The target was large ribosomal subunit protein eL22.

Target sequence: MAPVKKLVAKGGKKKKQVLKFTLDCTHPVEDGIMDAANFEQFLQERIKVNGKAGNLGGGVVTIERSKSKITVTSEVPFSKRYLKYLTKKYLKKNNLRDWLCVVANSKESYELRYFQINQDEEEEEDED

Starting nanobody, numbered sequentially along the chain: QVQLQESGGGLVQAGGSLRLSCAKSGRTSGRSEMGWFRQAPGKEREFVAAIMSSRRKTNYADSVKGRFTILRDKGMNTAYLQMNSLEPEDTAVYYCAALARDPETGETAIFWGQGTQVTVSS

In silico complex, binder last:
């Protein structure tokens, strides 16, 4: 049922793939425990392109901040998971890993949320 | 609704000790993270210490490691911050923090006490 697809000459159609990911930091920024500008600078310093950090690949990756939302735009391969990894490193560096987790709220976005407390599970004695 | 009440702040000489306590009402959320943040005049609120609900995991800011100890009551409703070898740089308003479910939204939020002043004089 799967006929051999004739290899069609790719008629020069080249789509530049632009990747765009967002991080919503509203909760911790509004609560005064996280500085969105400081986080933006951390990402500018830590994102590696071709094994080099600190220059965003000469502009092929850009970072924008609007209030408490960070947007990373990339013209080169850039994984959403890599952004999560860097965000977790920032949270650890700033002693926020005990309070905040990185939650995907879409295929192209993350949100910083406080760890969920299930009221029924909170009745269990998990501490000594 | 969750309420946090701090106590134990005051004036102390450099090298001295203080013990802060924070009582959390609403013990039905006893598996919440509790901790302390502080805010010095003109500065952002900064993390000091946290204790996980299990009481086995604690975390401290580098500036207080070895001097401060966070403890939690077995009843899970009270956290303490033992502050030793205090320095003038520790002067700040200390805020208790806890995670709890916001009854209006149903989502987890951080809740704050009103703060207690700690002043370390030289």
């Amino acid at each position: 049922m799967a006929p051999v697809k004739k290899l069609v000459a790719k008629g020069g159609k080249k789509k530049k793939q632009v990747l765009k990911f967002t991080l919503d930091c509203t909760h911790p920024v509004e609560d005064g425990i996280m500085d969105a500008a400081n986080f933006e600078q951390f990402l500018q310093e830590r994102i590696k392109v071709n094994g080099k950090a600190g220059n965003l690949g000469g502009g092929v990756v850009t970072i924008e901040r609007s209030k408490s939302k960070i947007t990373v735009t990339s013209e080169v391969p850039f994984s959403k998971r890599y952004l999560k990894y860097l965000t977790k490193k920032y949270l650890k560096k700033n002693n926020l890993r005990d309070w905040l987790c990185v939650v995907a709220n879409s295929k192209e976005s993350y949100e910083l949320r406080y760890f969920q407390i299930n009221q029924d599970e909170e009745e269990e004695e998990d501490e000594d | 609704q969750v309420q946090l009440q701090e106590s134990g702040g005051g004036l102390v000489q450099a090298g001295g000790s203080l013990r802060l306590s924070c009582a959390k009402s609403g013990r039905t959320s006893g598996r919440s993270e509790m901790g302390w943040f502080r805010q010095a005049p003109g500065k952002e609120r900064e993390f000091v210490a946290a204790i996980m609900s299990s009481r086995r995991k604690t975390n401290y800011a580098d500036s207080v490691k070895g001097r401060f100890t966070i403890l939690r009551d077995k009843g899970m409703n009270t956290a303490y911050l033992q502050m030793n070898s205090l320095e003038p740089e520790d002067t700040a308003v200390y805020y208790c923090a806890a995670l709890a479910r916001d009854p209006e939204t149903g989502e987890t939020a951080i809740f704050w006490g009103q703060g207690t002043q700690v002043t370390v004089s030289s």

Every structure and binding outcome here is a computed prediction, and nothing was measured.

The first variant, M52R, changed a CDR2 methionine that only grazed the target's Asp98. Its predicted affinity for the target was maintained. Arg52 formed a salt bridge with Asp98, and binder Glu107 gained one with target Arg113. Exposed charge pairs may do little more than repay the cost of shedding water. The starting design remained the template, the running best on which edits were made.

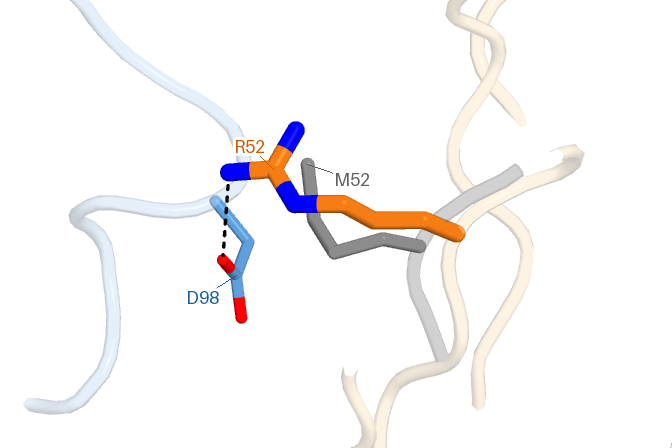
M52R beside target Asp98, with the old side chain in gray, the new one in orange and the target in blue. In every panel, a dashed line is a polar contact in that particular model; the text counts only contacts that most of the models share.

L99F replaced a CDR3 leucine that rested against the target's Trp99 and Tyr114. The computed call was far worse. Phe99 kept both partners and reached target Ile33, but the pose shifted and binder Ala97 and Ile110 lost their packing against Trp99. The larger ring probably crowded its neighbors off the tryptophan.

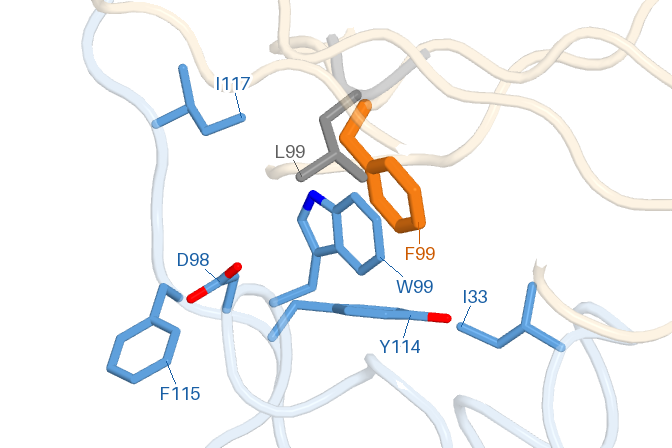
L99F with target Ile33, Trp99 and Tyr114.

S53W altered a CDR2 serine with no consistent target contact. In this model, the edit appeared to leave the binder no better or worse at binding. Trp53 merely brushed target Glu121, and binder Thr108 lost its packing with target Tyr114. The ring seemingly found little to bury itself against in this acidic stretch.

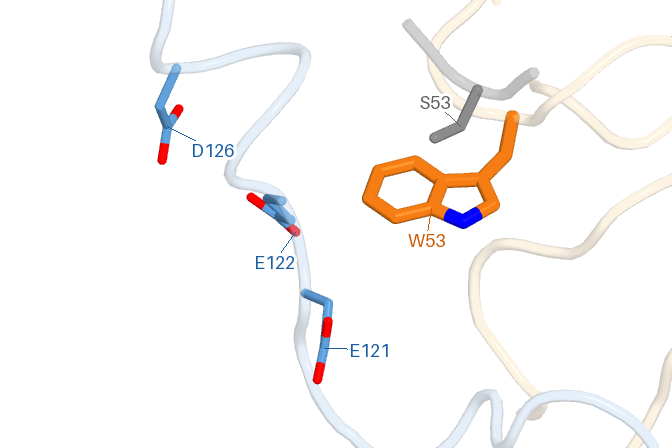
S53W with target Glu121, Glu122 and Asp126.

G35E+L99A+T108V changed Gly35 in CDR1, which skimmed target Trp99, along with Leu99 and Thr108 in CDR3. Leu99 lay against target Trp99 and Tyr114, while Thr108 touched Tyr114 and hydrogen-bonded to Gln116 and the backbone of Phe115 and Ile117. The variant's predicted affinity decreased sharply. It could not be placed reliably on the target. A charge beside the tryptophan, a shortened hydrophobic side chain and a lost hydroxyl could each have contributed.

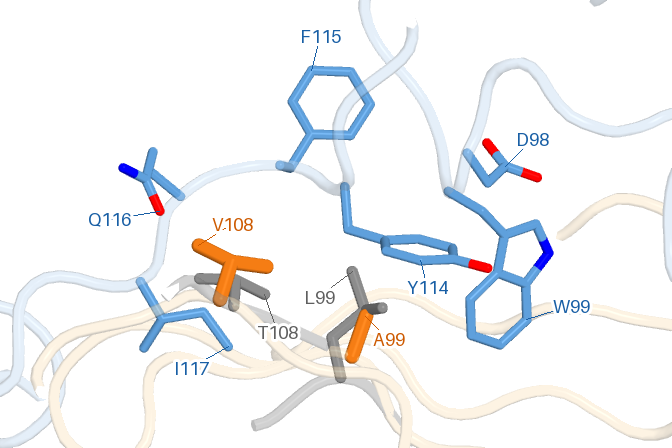
T108V and L99A laid onto the template's pose, with target Trp99 and Tyr114 through Ile117.

L99Q put a polar amide in place of the leucine touching target Trp99 and Tyr114. The modelled call was much worse. No dependable pose emerged. Since glutamine is close to leucine in size, this single edit suggested that the aromatic patch favored a nonpolar partner.

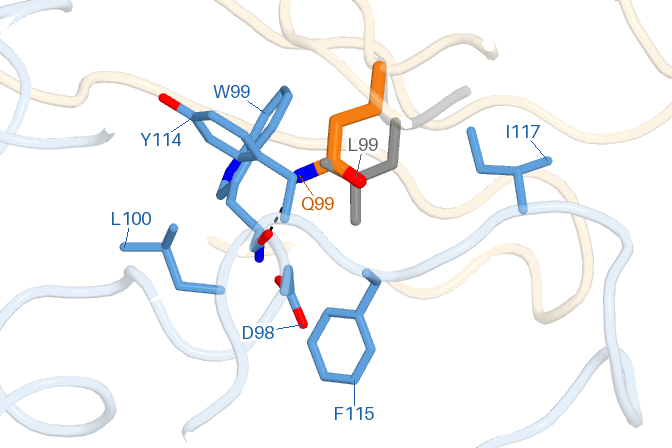
L99Q with target Trp99, Tyr114 and Phe115.

L99I exchanged the same leucine, against target Trp99 and Tyr114, for its isomer. In this model, the binder appeared far worse at binding the target. Ile99 kept Trp99 but traded Tyr114 for target Ile117, whose backbone lost its hydrogen bond to binder Thr108. New contacts from framework Arg45 to target Gly32 and Ile33 did not compensate. Shape apparently mattered here as well as hydrophobicity.

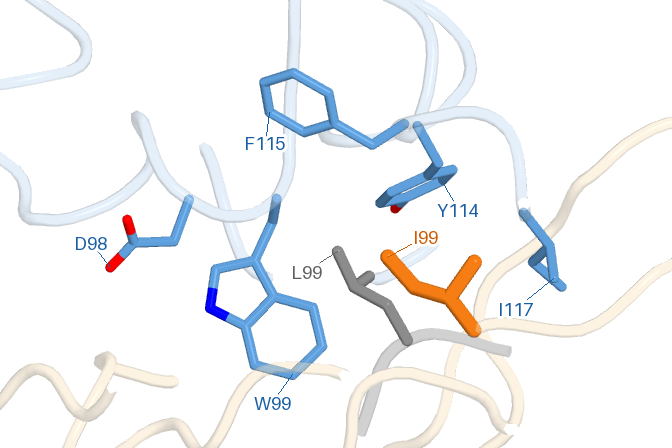
L99I with target Trp99, Tyr114 and Ile117.

E33I+L99W+T108M replaced Glu33 in CDR1 and Leu99, both lying on target Trp99, and Thr108, which ran alongside target Tyr114 through Ile117. The variant's predicted affinity fell steeply. Its position on the target was uncertain. Excess bulk at binder position 99 would agree with L99F, although the other edits could not be excluded as causes.

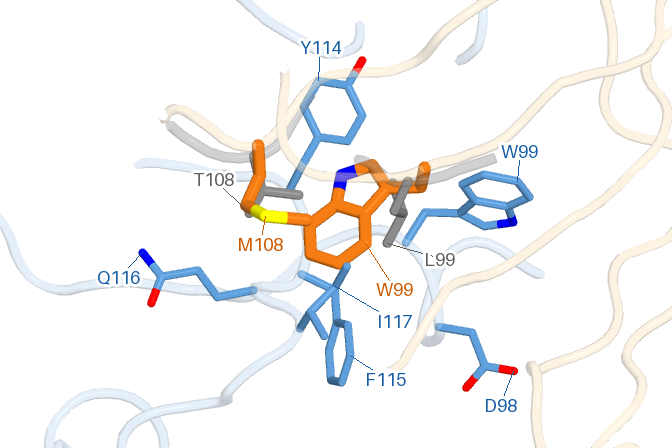
L99W and T108M with target Trp99 and Tyr114 through Ile117.

S54R+L99D+A109K introduced charges at Ser54, which had no lasting contact, at Leu99 on the target's aromatic patch, and at Ala109, which grazed target Tyr114. The computed call was far worse. The model offered no trustworthy pose. Aspartate facing aromatic rings was a plausible liability, since burying a charge is costly, but it was not tested alone.

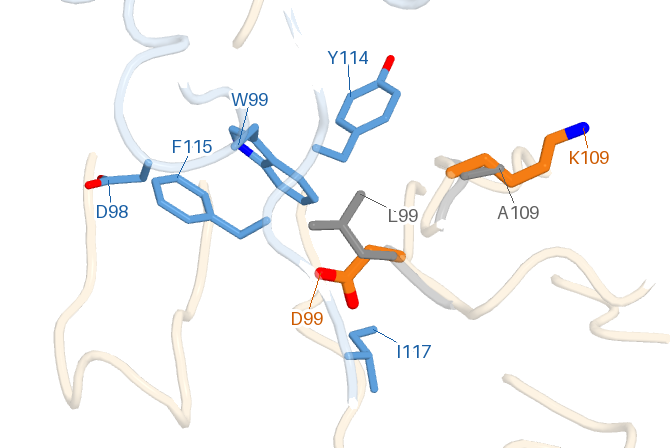
L99D and A109K with target Asp98, Trp99 and Tyr114.

E33T replaced the CDR1 glutamate that leaned on target Trp99. In this model, it appeared to leave the binder better at binding the target. The pose shifted, and Thr33 hydrogen-bonded to the backbone of target Asp98 while nestling against both Asp98 and Trp99. Binder Asn59 also gained packing with Asp98. A short, neutral hydroxyl side chain probably suited this acidic neighborhood better than a carboxylate. This variant became the template.

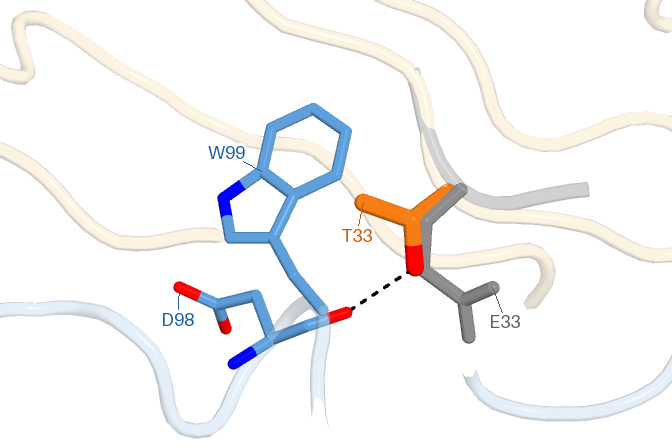
E33T with target Asp98 and Trp99, the old binder laid onto the new pose.

E107R reversed the charge of a CDR3 glutamate that, in the new template, formed a salt bridge with target Arg113. The variant's predicted affinity was maintained. Arg107 paired with target Glu111 and both touched and hydrogen-bonded to His27, but it sat near the like charge of Arg113. Gains and losses plausibly cancelled, and the edit was not kept.

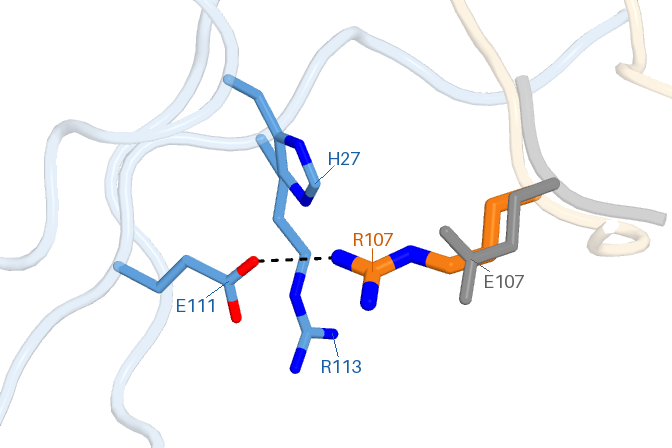
E107R with target His27, Glu111 and Arg113.

R31L+A97Y+T108D changed Arg31, whose backbone hydrogen-bonded to target Asn118; Ala97, which met target Trp99; and Thr108, which lay against target Tyr114, Phe115 and Gln116. The modelled call was much worse. With no reliable pose, contacts could not explain the loss. Tyrosine may have been too large for the alanine's space, or aspartate unwelcome beside aromatic rings.

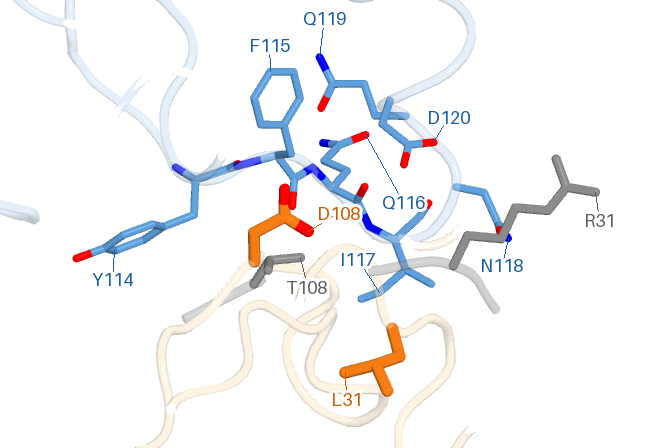
T108D and R31L laid onto the template's pose, with target Tyr114 through Asp120.

R31K+S53N+L99E replaced Arg31 at target Asn118, Ser53, now hydrogen-bonded to target Asp120, and Leu99, which touched target Trp99, Tyr114 and Phe115. In this model, the edits appeared to leave the binder far worse at binding. Lys31 left Asn118 for a salt bridge with target Glu127, and Asn53 gave up Asp120 and only brushed Glu127. Binder Thr108 gained a hydrogen bond to the Phe115 backbone, but Asn59 lost its bond to target Asn95 and its packing with Asp98. Glu99 stayed against Trp99 and Tyr114, so a partly buried charge probably compounded the lost hydrogen bonds.

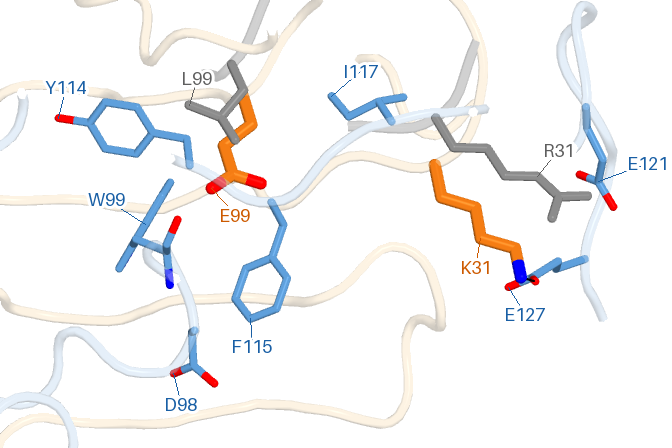
L99E and R31K with target Trp99, Tyr114 and Glu127.

M52R+K57R+I110L changed Met52, now resting on target Asp98 and Asp120; Lys57, which skimmed target Glu124; and Ile110, which contacted target Asp31, Trp99 and Tyr114. The variant's predicted affinity increased. In CDR2, Arg52 formed salt bridges with target Asp98 and Glu123 and hydrogen-bonded to the Asp120 backbone, while Arg57 also paired with Glu123. In CDR3, Leu110 kept the isoleucine's partners and added target Ile33. Binder Asn59 lost its packing with Asp98. Both charge matching and broader hydrophobic contact may have helped, but no edit could be singled out, and M52R alone had made no difference on the starting design. This variant, still carrying E33T, became the template.

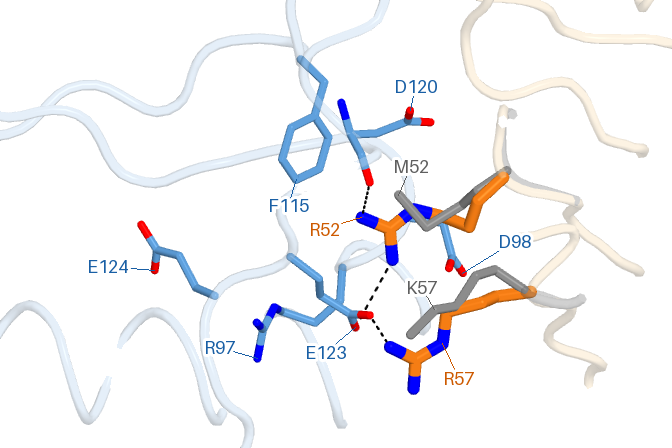
M52R and K57R with target Asp98, Asp120, Glu123 and Glu124.

T33K+G35L+R101L altered Thr33, which touched target Trp99 and hydrogen-bonded to Asp120 and the Asp98 backbone, along with Gly35 and Arg101, which grazed target Trp99 and Ile117 respectively. The computed call was far worse. Lys33 kept the Asp98 backbone bond but lost Asp120, Leu35 pressed on Trp99, and Leu101 found no steady partner. Binder Arg31 lost its backbone bonds to target Asn118, and binder Ala50 came away from Asp98. Added bulk around the tryptophan may have displaced CDR1.

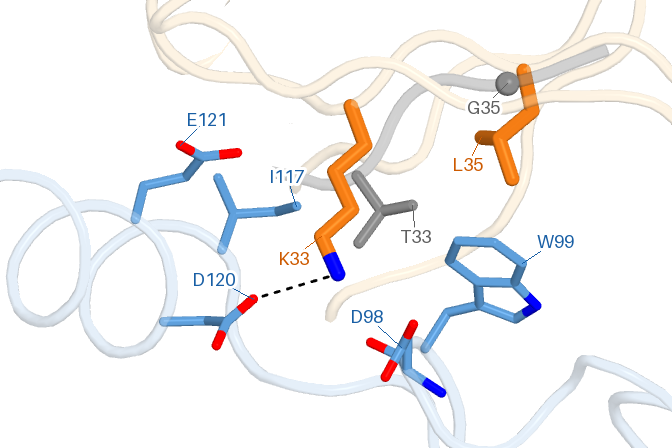
T33K and G35L with target Asp98, Trp99 and Asp120.

T33L+A100Y+T108M changed Thr33, with its bonds to target Asp98 and Asp120; Ala100, at the edge of target Ile117; and Thr108, now against target Phe115. In this model, the binder appeared worse at binding the target. Leu33 still touched Asp98 and Trp99 but made no hydrogen bonds, and Tyr100 scarcely reached Ile117. Met108 spread across target Tyr114 through Ile117, yet binder Arg31 lost its bonds to target Asn118, and framework Glu44 approached the like charge of target Asp35. The extra packing apparently failed to repay the polar losses.

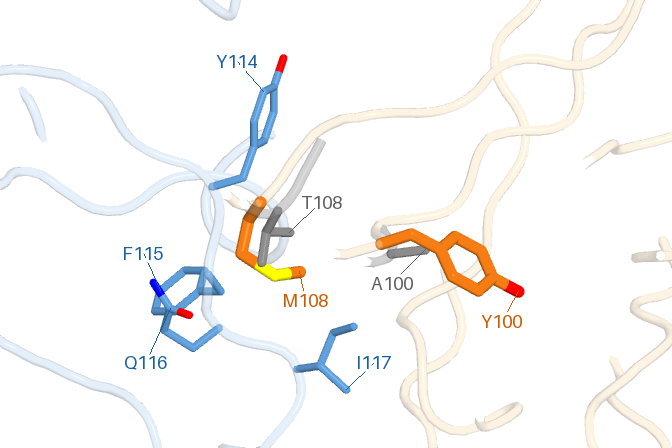
T108M and A100Y with target Tyr114 through Ile117.

R57Y+A98S+L99V replaced Arg57, paired with target Glu123; Ala98, which brushed target Trp99; and Leu99, against target Trp99 and Tyr114. The variant's predicted affinity was maintained. Tyr57 gave up the salt bridge, Ser98 remained marginal, and Val99 held both aromatic partners while adding target Phe115. New packing by binder Ser32, Phe47 and Thr108 may have offset the lost bridge and hydrogen bonds lost by Arg31 and Ser53. Unlike isoleucine, valine preserved the Tyr114 contact, perhaps explaining its tolerance, though the template and accompanying edits differed. The template stayed as it was.

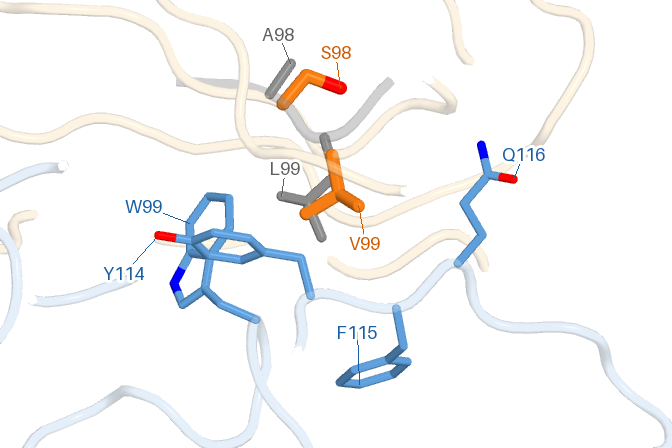
L99V and A98S with target Trp99, Tyr114 and Phe115.

R52K+R55Q+L99Y changed Arg52, which engaged target Asp98, Asp120 and Glu123; Arg55, which had no regular partner; and Leu99 on the target's aromatic patch. The modelled call was much worse. The binder could not be positioned with confidence. Another poor result with a ring at binder position 99 suggested crowding, although lysine might also have failed to reproduce the arginine's network.

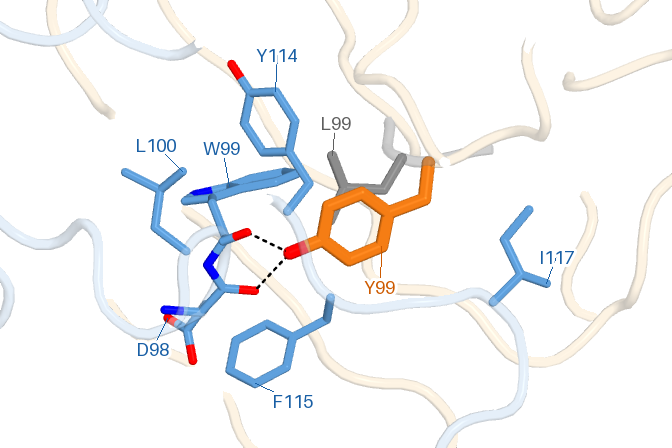
L99Y with target Trp99, Tyr114 and Phe115.

T33L+R57K+T108I replaced Thr33, bonded to target Asp98 and Asp120; Arg57, bridged to target Glu123; and Thr108, beside target Phe115. In this model, the edits appeared to leave the binder worse at binding. Leu33 offered packing without hydrogen bonds, Lys57 made no stable contact, and Ile108 lay against target Gln116 and Ile117. As in the other T33L variant, binder Arg31 lost its bonds to target Asn118 and binder Glu44 neared target Asp35. Losing the Thr33 hydroxyl was a plausible common cause, but both variants also replaced Thr108.

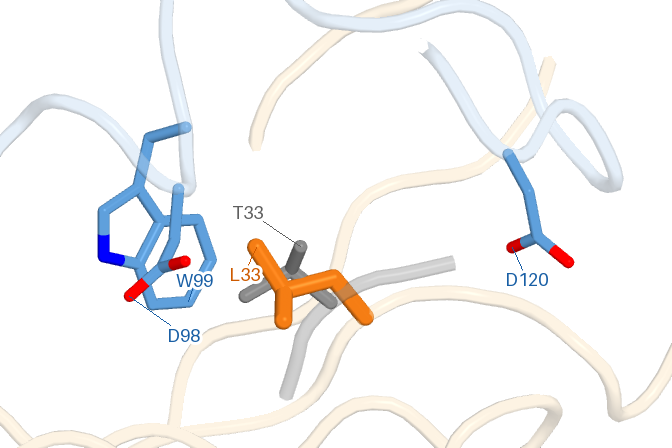
T33L with target Asp98, Trp99 and Asp120.

The best design overall was E33T+M52R+K57R+I110L, which had a confidently modelled interface and was predicted to bind far better than the starting nanobody.

Final sequence: QVQLQESGGGLVQAGGSLRLSCAKSGRTSGRSTMGWFRQAPGKEREFVAAIRSSRRRTNYADSVKGRFTILRDKGMNTAYLQMNSLEPEDTAVYYCAALARDPETGETALFWGQGTQVTVSS

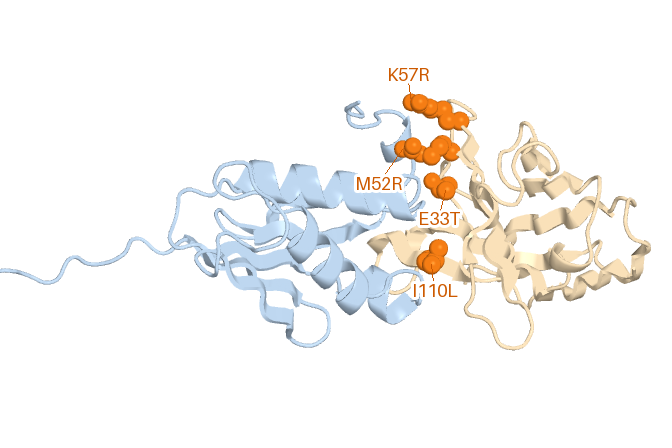
The final complex, with the target in pale blue, the binder in pale orange and the side chains that differ from the start as orange spheres.

The predictions favored a close-fitting nonpolar surface around the target's Trp99, Tyr114 and Ile33, supplied by binder Phe37, Ala50, Ala97, Leu99, Leu110 and Trp112. Binder position 99 called for a compact aliphatic side chain reaching both Trp99 and Tyr114. Leucine served, and valine was tolerated in one combination, whereas every variant with isoleucine, alanine, an aromatic ring, an amide or an acid there fared far worse, though often alongside other edits.

Around that core, the predictions favored hydrogen-bond donors and positive charge facing the target's Asp98, Asp120 and Glu123. On the binder, that meant a small hydroxyl side chain at position 33, where threonine was the only improvement isolated by a single edit, supported by Ser53, Asn59 and the arginines at 52 and 57 that arrived together with Leu110. The best design also held target Asn118 through the backbone of binder Arg31, and it kept Thr108, which was replaced only in combinations that fared worse. The changes to avoid, by these predictions, were extra bulk or charge against the target's Trp99 and trading the binder's hydrogen bonds for larger hydrophobic side chains at positions 33 and 108.